# Side-chain preferences of a nanobody modelled against a GNAT family acetyltransferase

A loop glutamine is the most distinctive residue of this site on a GNAT family N-acetyltransferase from the Vibrio harveyi group. Around it lie hydrophobic side chains, a loop aspartate and a helix bearing glutamates. The binder is a nanobody, numbered sequentially rather than by an antibody scheme. All structures and outcomes here are computed, and none comes from an assay.

Target sequence: MVFDTRKAESDDYEFLFELKKLAEYEPIKAVFGWDENVQRKIHCDEWADDKPTIIQLDGIRIGSYLVQNHSDHLYFGRFFLLPQCQGMGIGSQVLKSVIQLAREKSE

Starting nanobody: QVQLVESGGGLVQAGGSLRLSCAASGSSSNIEIWGWYRQAPGKQRELVAAIFKSGRTKYADSVKGRFTLSRDNAKNTVYLQMNSLKPEDTAVYYCNVYYYRSYWGQGTQVTVSS

Co-folded model of the target and the binder:
């Protein structure tokens, strides 16, 4: 599967919130109840902290993930894909690329 | 900003066919993905078929070869041609379009009797 990645930019802010909401709305609602203002505040804070990587297929934004370099490990998280793009091997390819990056950082 | 109107559902005998339509209005020029989901009683909503603005398509394994998704750009309408229908296809079918968020139709009932 051929797809592209790029660092998130300001125009991706609302896309990223909606992508996370699509993935997390039902479990959060079930356990805590969904409060849109709280979730937008969390998103704002995450955005200010670090910008995720955008996944694009055919020029369309379809997902995101976050990679952070720490002194003694590589953090990988916040992996989301649109339902229309799941089960296509994209997740496996992203994971393989992140694992390879972690190996290259191991001195 | 996107309004969706579904039509074409109904009752059909097993082995029959139906054609669902979904017309979009409003700010529909920015839509990136069109498609259909369905939800049967007691089950979670599942993707049935999607077509990307690039022309790429995706089908659920359970409908491949039986269902065909197509788009009429002039009418801002997508169609789901459902052939060789089975009782397990019985569900409410929802039109869905995606532009940084999902927009949903009200749903149309499809019932396949044996």
């Amino acid at each position: 599967m051929v797809f592209d990645t790029r660092k998130a930019e300001s125009d991706d802010y609302e896309f990223l919130f909606e992508l996370k909401k699509l993935a997390e709305y039902e479990p959060i609602k079930a356990v805590f109840g969904w409060d849109e203002n709280v979730q937008r505040k969390i998103h704002c804070d995450e955005w200010a902290d670090d910008k995720p990587t955008i996944i694009q297929l055919d020029g369309i934004r379809i997902g995101s993930y976050l990679v952070q370099n720490h002194s003694d490990h590589l953090y990988f998280g916040r992996f989301f894909l649109l339902p229309q793009c799941q089960g296509m091997g994209i997740g496996s390819q992203v994971l393989k690329s992140v694992i390879q990056l972690a190996r290259e950082k191991s001195e | 900003q996107v309004q969706l109107v579904e039509s074409g559902g109904g009752l059909v005998q097993a082995g029959g066919s139906l054609r669902l339509s979904c017309a979009a209005s409003g700010s529909s020029s920015n839509i990136e993905i069109w498609g259909w989901y369905r939800q049967a009683p007691g089950k979670q909503r599942e993707l049935v078929a999607a077509i990307f603005k690039s022309g790429r398509t995706k089908y659920a394994d359970s409908v491949k070869g039986r269902f065909t998704l197509s788009r009429d750009n002039a009418k801002n309408t997508v169609y789901l041609q459902m052939n060789s229908l089975k009782p397990e296809d019985t569900a409410v079918y929802y039109c869905n379009v995606y532009y940084y968020r999902s927009y949903w139709g009200q749903g149309t009932q499809v019932t396949v009797s044996s």

Initially, the nanobody's Ile33, Leu47, Ala50 and Phe52 surround that glutamine, target Gln84. CDR2 also reaches target Asp58 and Gln86, while CDR3 meets the helix at Glu14, Phe15 and Glu18. Every swap is in the nanobody, and each variant is compared with the reference, the best design up to that point.

(1) For binding to the target, the combination of p.Phe52Val, p.Ser54Ala, p.Arg56Glu and p.Tyr98Phe is predicted to be highly detrimental. No reliable pose emerges. The swaps remove the hydrogen bond and salt bridge to target Asp58 and may set a like charge beside it, but their effects cannot be separated.

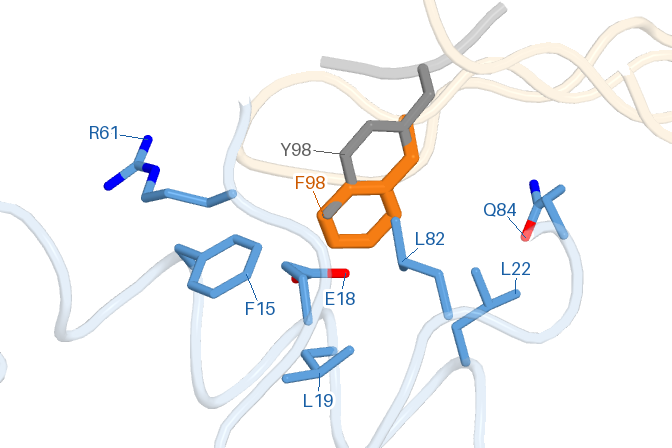
Close-up of p.Tyr98Phe with target Phe15, Leu82 and Gln84, showing the old side chain in gray, the new in orange and target residues in blue. Throughout, dashed lines are the polar contacts of just the one model drawn; some don't hold up in repeat predictions, and the text doesn't count them.

(2) In terms of predicted binding, p.Lys53Leu is a step backward from the reference. Both lysine and leucine only graze target Ile60 from CDR2, and binder Asn96 gains a hydrogen bond to target Gln84. These contacts do not explain the loss.

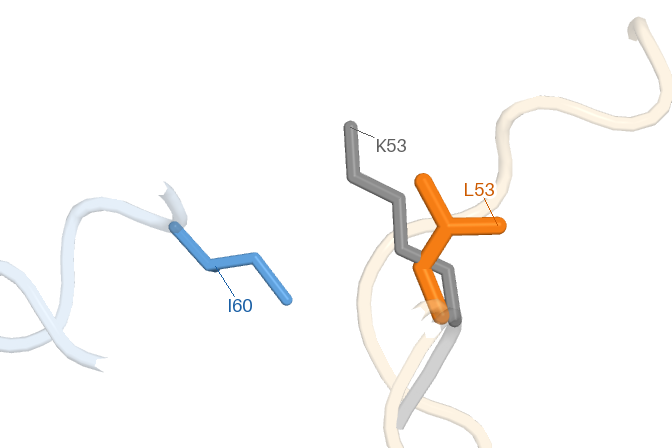
The p.Lys53Leu swap with target Ile60.

(3) The p.Tyr100Leu variant is expected to leave the nanobody better able to bind. In CDR3, tyrosine lay against target Glu14 and Phe15, whereas leucine touches only Phe15. Binder Tyr98 loses its Phe15 contact, and Lys58 gains a hydrogen bond to the target's Gln84 backbone. A compact hydrophobic side chain may fit the phenyl ring better. This variant becomes the reference.

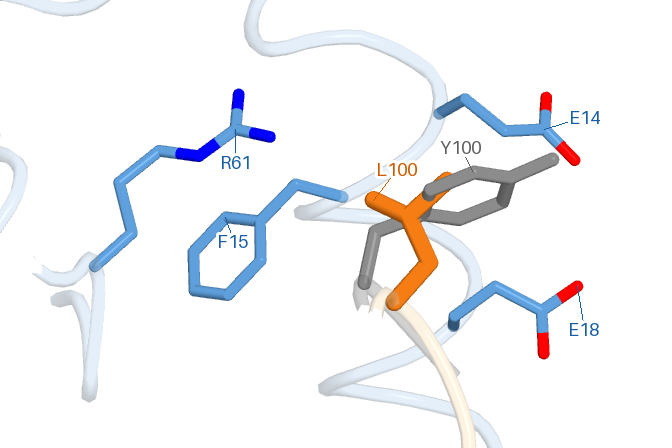
The p.Tyr100Leu swap with target Glu14, Phe15 and Glu18.

(4) With p.Lys58Leu, computed binding comes out far weaker than for the reference. The CDR2 lysine donated hydrogen bonds to the backbone of target Gln84 and Gln86, which a leucine side chain cannot do. Leucine keeps contact with target Met88 and adds Met1, but binder Ala50 and Phe52 lose Gln84, and Leu100 loses Phe15. The lysine's amine probably helps position the interface.

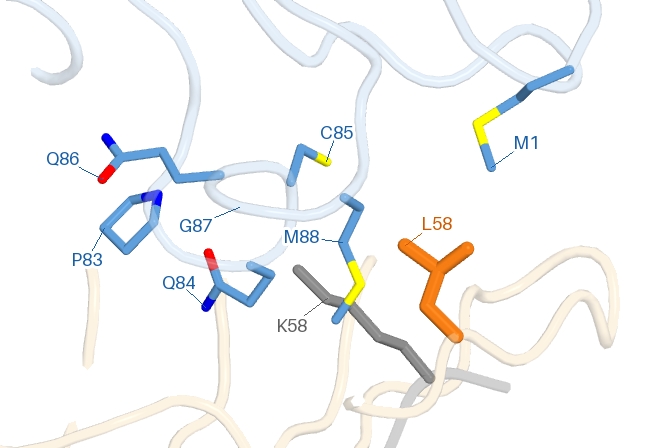
The p.Lys58Leu swap with target Met1, Gln84, Gln86 and Met88.

(5) For binding, the set of p.Glu32Lys, p.Arg56Leu, p.Asn96Phe and p.Leu100Asp is predicted to be strongly detrimental. The nanobody adopts another pose: Lys32 pairs with target Glu24, Leu56 meets target Phe32 and Val38, and Phe96 meets target Val31, while Asp100 has no stable partner. These contacts apparently cannot replace the former ones with target Ile60, Asp58, Gln84 and Phe15.

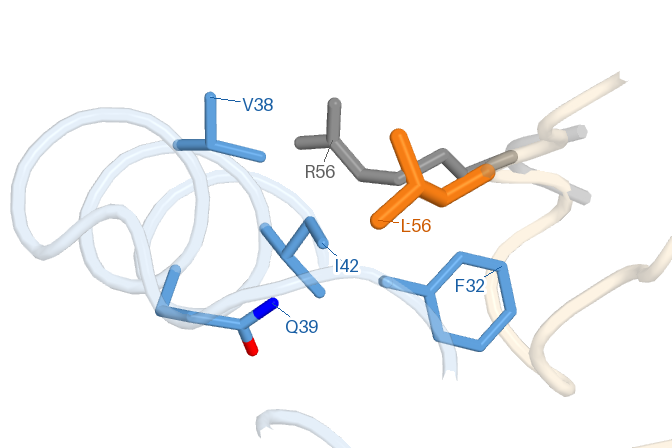
The p.Arg56Leu swap with target Phe32 and Val38, the old binder superposed on the new pose.

(6) In terms of modelled binding, combining p.Glu32His, p.Lys53Ser, p.Arg56Gln and p.Tyr98Trp is a large step backward. The placement becomes uncertain. Glutamine cannot keep the salt bridge to target Asp58, and tryptophan may crowd target Leu82, though neither swap is tested alone.

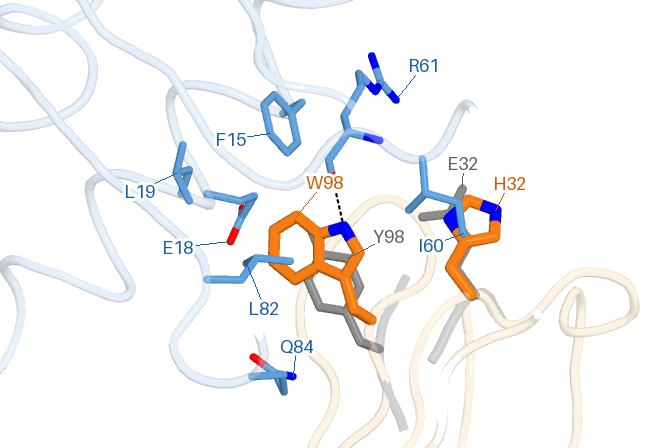
The p.Tyr98Trp and p.Glu32His swaps with target Ile60, Leu82 and Gln84.

(7) The p.Arg101Lys variant is predicted to leave the nanobody about as able to bind. Lysine still rests against target Glu18 but lacks arginine's salt bridge, suggesting that this pairing is dispensable when a long, positive side chain remains. The reference keeps arginine.

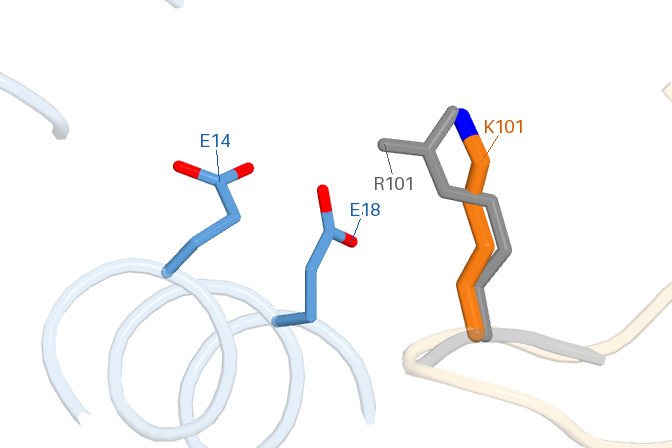
The p.Arg101Lys swap with target Glu14 and Glu18.

(8) With p.Ile33Gln, p.Ser54Ile, p.Lys58Ser and p.Tyr98Phe, predicted binding comes out much weaker. No dependable pose is found. Serine is probably too short to reach the target's Gln84 and Gln86 backbone, echoing variant 4, but the residues facing target Asp58, Leu82 and Gln84 change too.

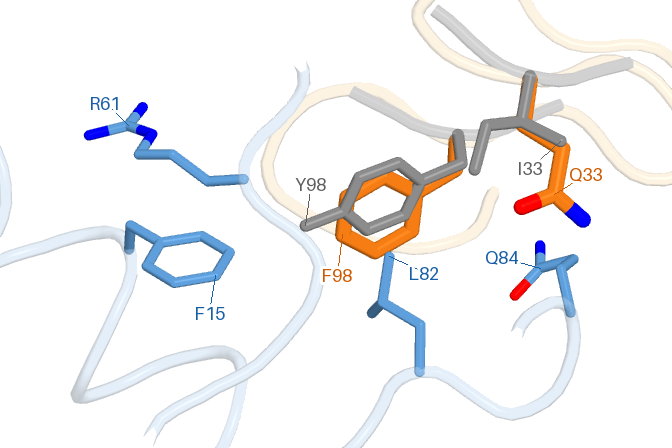
The p.Tyr98Phe and p.Ile33Gln swaps with target Leu82 and Gln84, overlaid on the earlier pose.

(9) For binding, the combination of p.Ser28Thr, p.Phe52Leu, p.Thr57Leu and p.Ser102Asn is predicted to be beneficial. Binder position 52 keeps target Ile60 and trades Gln84 and Cys85 for target Leu57, an aliphatic match for leucine. Asn102 hydrogen-bonds to target Gln84, where serine had no lasting contact, although binder Lys58 loses its bond to that residue's backbone. Binder positions 28 and 57 make no stable contact before or after. No swap can be credited individually, and all four pass into the new reference.

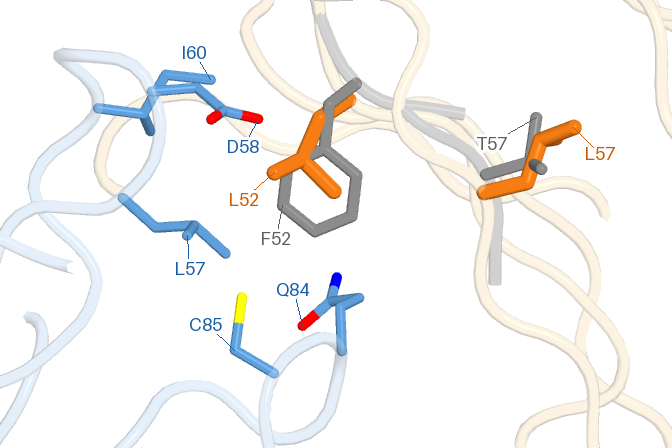
The p.Phe52Leu and p.Thr57Leu swaps with target Leu57, Ile60 and Gln84.

(10) In terms of predicted binding, p.Ser54Arg is neither a clear gain nor a loss. Like serine, arginine hydrogen-bonds to target Asp58, now through the aspartate's backbone, and binder Lys53 settles against target Ile60. The added charge forms no salt bridge, which may explain the lack of benefit. Serine stays.

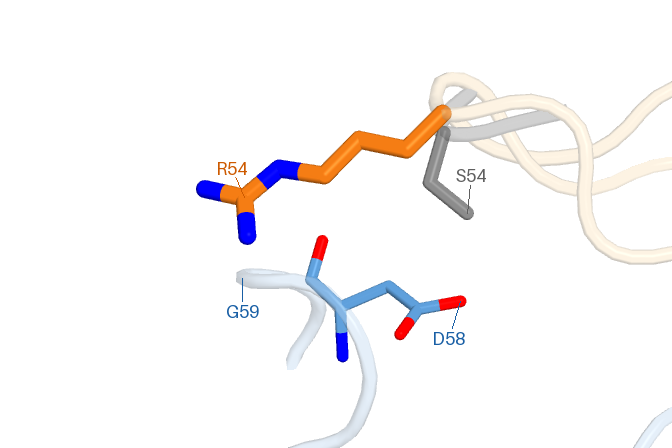
The p.Ser54Arg swap with target Asp58 and Gly59.

(11) The variant carrying p.Glu32Leu, p.Leu52Phe, p.Tyr99Ile and p.Asn102Asp is expected to be far less able to bind. Leu32 keeps target Ile60, position 99 still lacks a stable partner, and Phe52 regains its original contacts at the expense of target Leu57. Asp102 loses the hydrogen bond to target Gln84, and binder Arg101 stops packing against target Glu18. The result fits a role for Leu52 or Asn102 without isolating either.

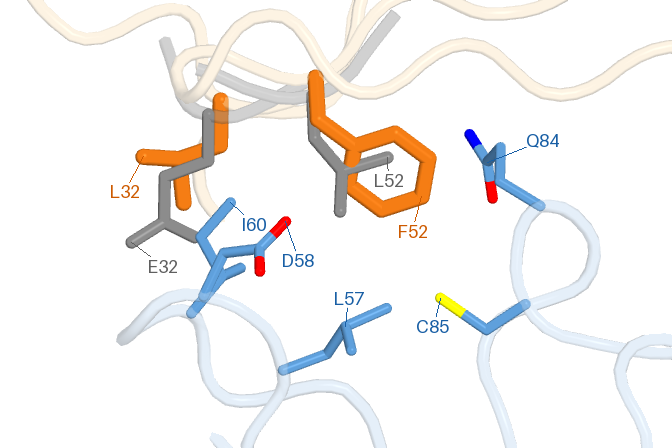
The p.Leu52Phe and p.Glu32Leu swaps with target Leu57, Ile60 and Gln84.

(12) With p.Glu32Asp, computed binding comes out about equal to that of the reference. The shorter CDR1 acid still touches target Ile60, as binder Lys53 now does, so length seems to matter little here. Glutamate is retained.

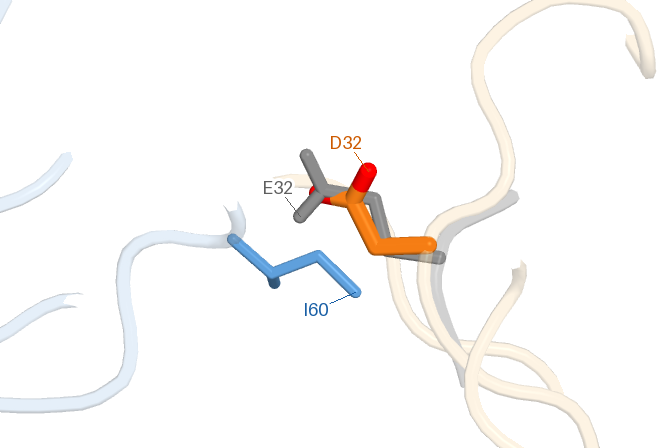
The p.Glu32Asp swap with target Ile60.

(13) For binding, the set of p.Ser54Arg, p.Tyr98Asn, p.Leu100Phe and p.Arg101Phe is predicted to be severely detrimental. The complex has no convincing pose. Since Arg54 alone was tolerated, suspicion falls on the CDR3 swaps, which replace residues that met target Leu82, Phe15 and Glu18.

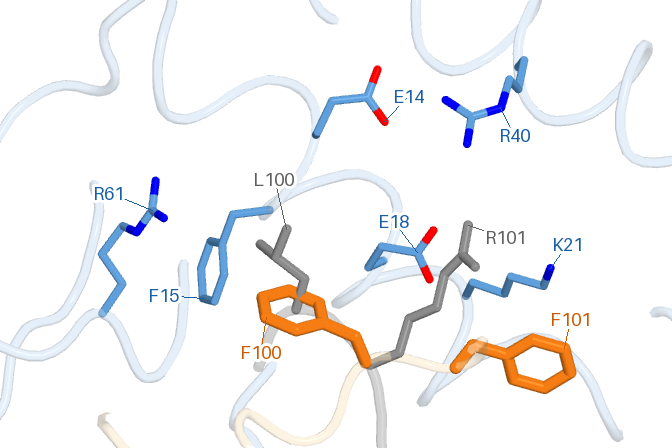
The p.Arg101Phe and p.Leu100Phe swaps with target Phe15, Glu18 and Arg40.

(14) In terms of modelled binding, p.Ile33Leu is a step backward. Both CDR1 side chains lie against target Gln84, so the contacts leave the loss unexplained. Isoleucine's branching close to the backbone may give a better fit.

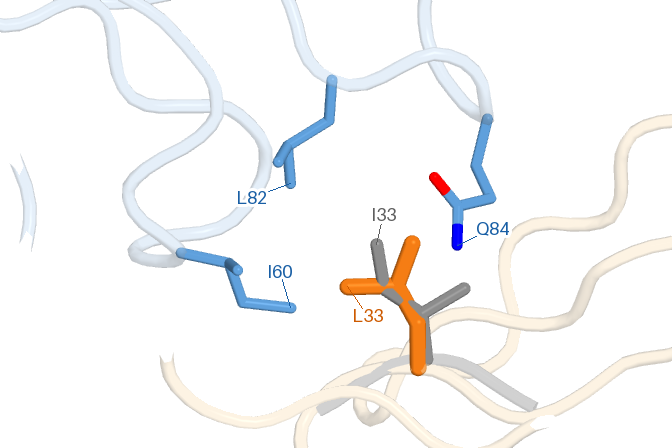
The p.Ile33Leu swap with target Ile60, Leu82 and Gln84.

(15) The p.Leu100Gln variant is predicted to be less able to bind. Glutamine gives up target Phe15 and only brushes Glu18. Binder Lys58 also loses target Met88, and a new hydrogen bond from binder Tyr37 to target Gln84 does not compensate. A polar amide seems a poor partner for the phenyl ring.

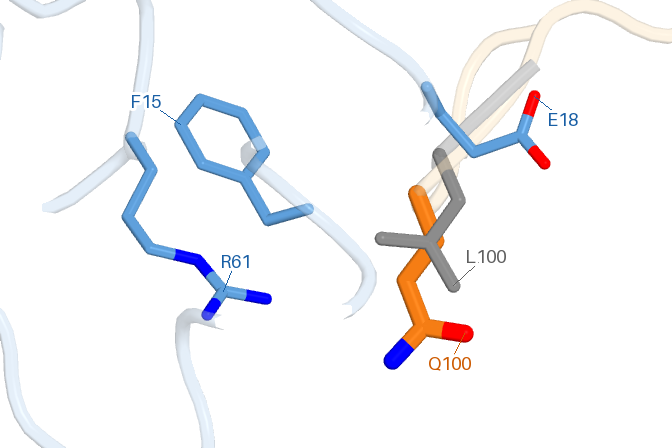
The p.Leu100Gln swap with target Phe15 and Glu18.

(16) With p.Tyr98Ile, predicted binding comes out far weaker. Isoleucine still touches target Leu82, but contacts shift elsewhere. Some form, while binder Leu52 loses target Leu57, Lys58 loses Met88, and Asn96 loses its hydrogen bond to Gln84. The tyrosine may therefore help seat the wider interface.

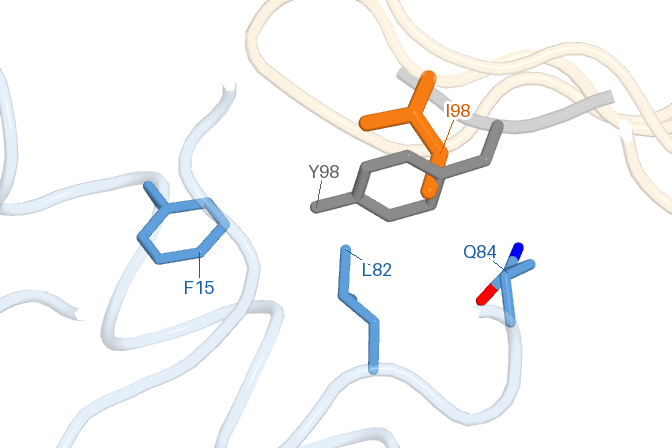
The p.Tyr98Ile swap with target Phe15, Leu82 and Gln84.

(17) For binding, p.Ile33Trp is predicted to be highly detrimental. No trustworthy pose remains. The indole is probably too bulky for isoleucine's place against target Gln84, consistent with a tight fit that even leucine disturbs.

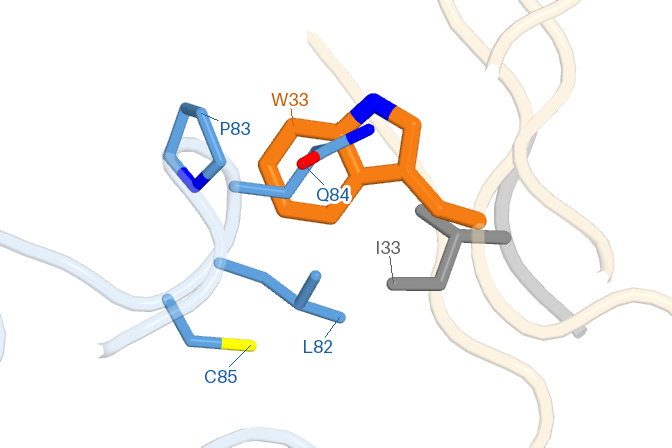
The p.Ile33Trp swap with target Leu82 to Cys85, overlaid on the earlier pose.

(18) In terms of computed binding, combining p.Arg56Asp, p.Tyr98Arg, p.Arg101Ser and p.Asn102Val is a major step backward. The pose is unresolved. The swaps remove the groups that paired with target Asp58, Glu18 and Gln84 and put a charge where tyrosine met target Leu82; any of these could contribute.

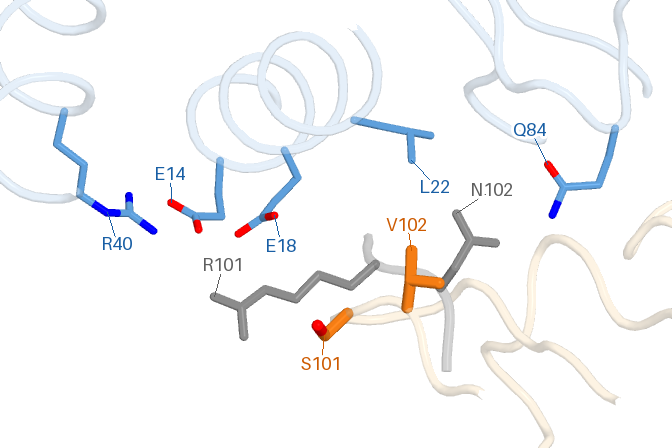
The p.Arg101Ser and p.Asn102Val swaps with target Glu18 and Gln84, overlaid on the earlier pose.

(19) The variant with p.Ile33Leu, p.Ser54Lys, p.Asn96Ala and p.Arg101Asn is expected to be much less able to bind. It yields no reliable placement. Leu33 was already unfavorable alone, and losing the hydrogen bond to target Gln84 and the salt bridge to Glu18 may add to the cost.

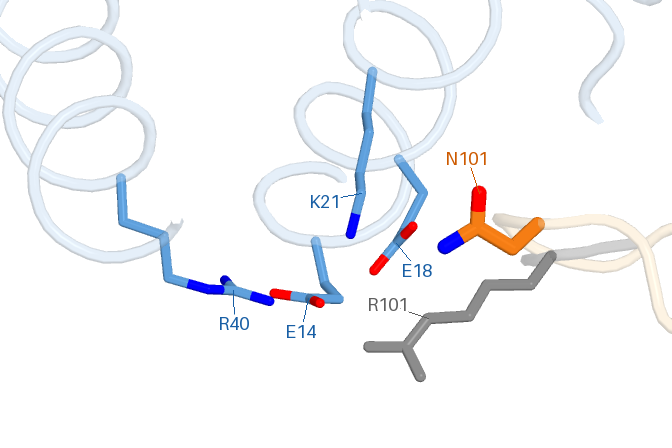
The p.Arg101Asn swap with target Glu18 and Arg40, overlaid on the earlier pose.

The best design overall is variant 9, carrying p.Ser28Thr, p.Phe52Leu, p.Thr57Leu, p.Tyr100Leu and p.Ser102Asn. Its interface is modelled with confidence, and its predicted binding is far better than that of the starting nanobody.

Final nanobody: QVQLVESGGGLVQAGGSLRLSCAASGSTSNIEIWGWYRQAPGKQRELVAAILKSGRLKYADSVKGRFTLSRDNAKNTVYLQMNSLKPEDTAVYYCNVYYLRNYWGQGTQVTVSS

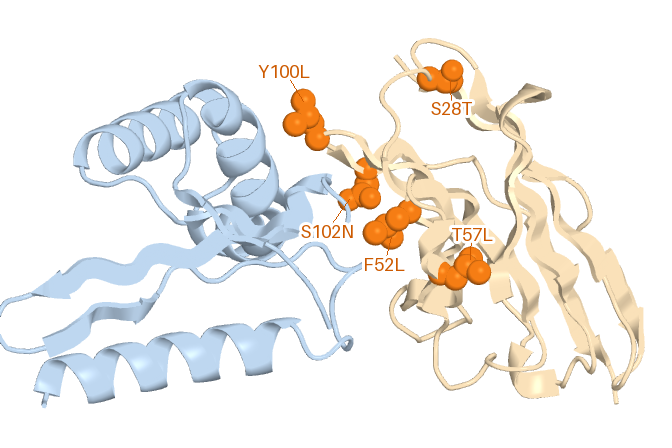
The final complex, with the target in pale blue, the binder in pale orange and side chains that differ from the start as orange spheres.

The predictions favor a binder that closely surrounds target Gln84 and covers the hydrophobic residues nearby. Single swaps support isoleucine at binder position 33 against Gln84, lysine at 58 for the backbone of that loop, tyrosine at 98 against Leu82, and leucine at 100 against Phe15. Evidence from combined swaps is less certain, but points to leucine at 52 for target Leu57 and Ile60, arginine at 56 for Asp58, and asparagines at 96 and 102 for Gln84. There is latitude for either acid at 32, serine or arginine at 54, and arginine or lysine at 101. The predictions argue against leucine at 53 or 58, leucine or tryptophan at 33, isoleucine at 98, glutamine at 100, and removing several polar contacts at once.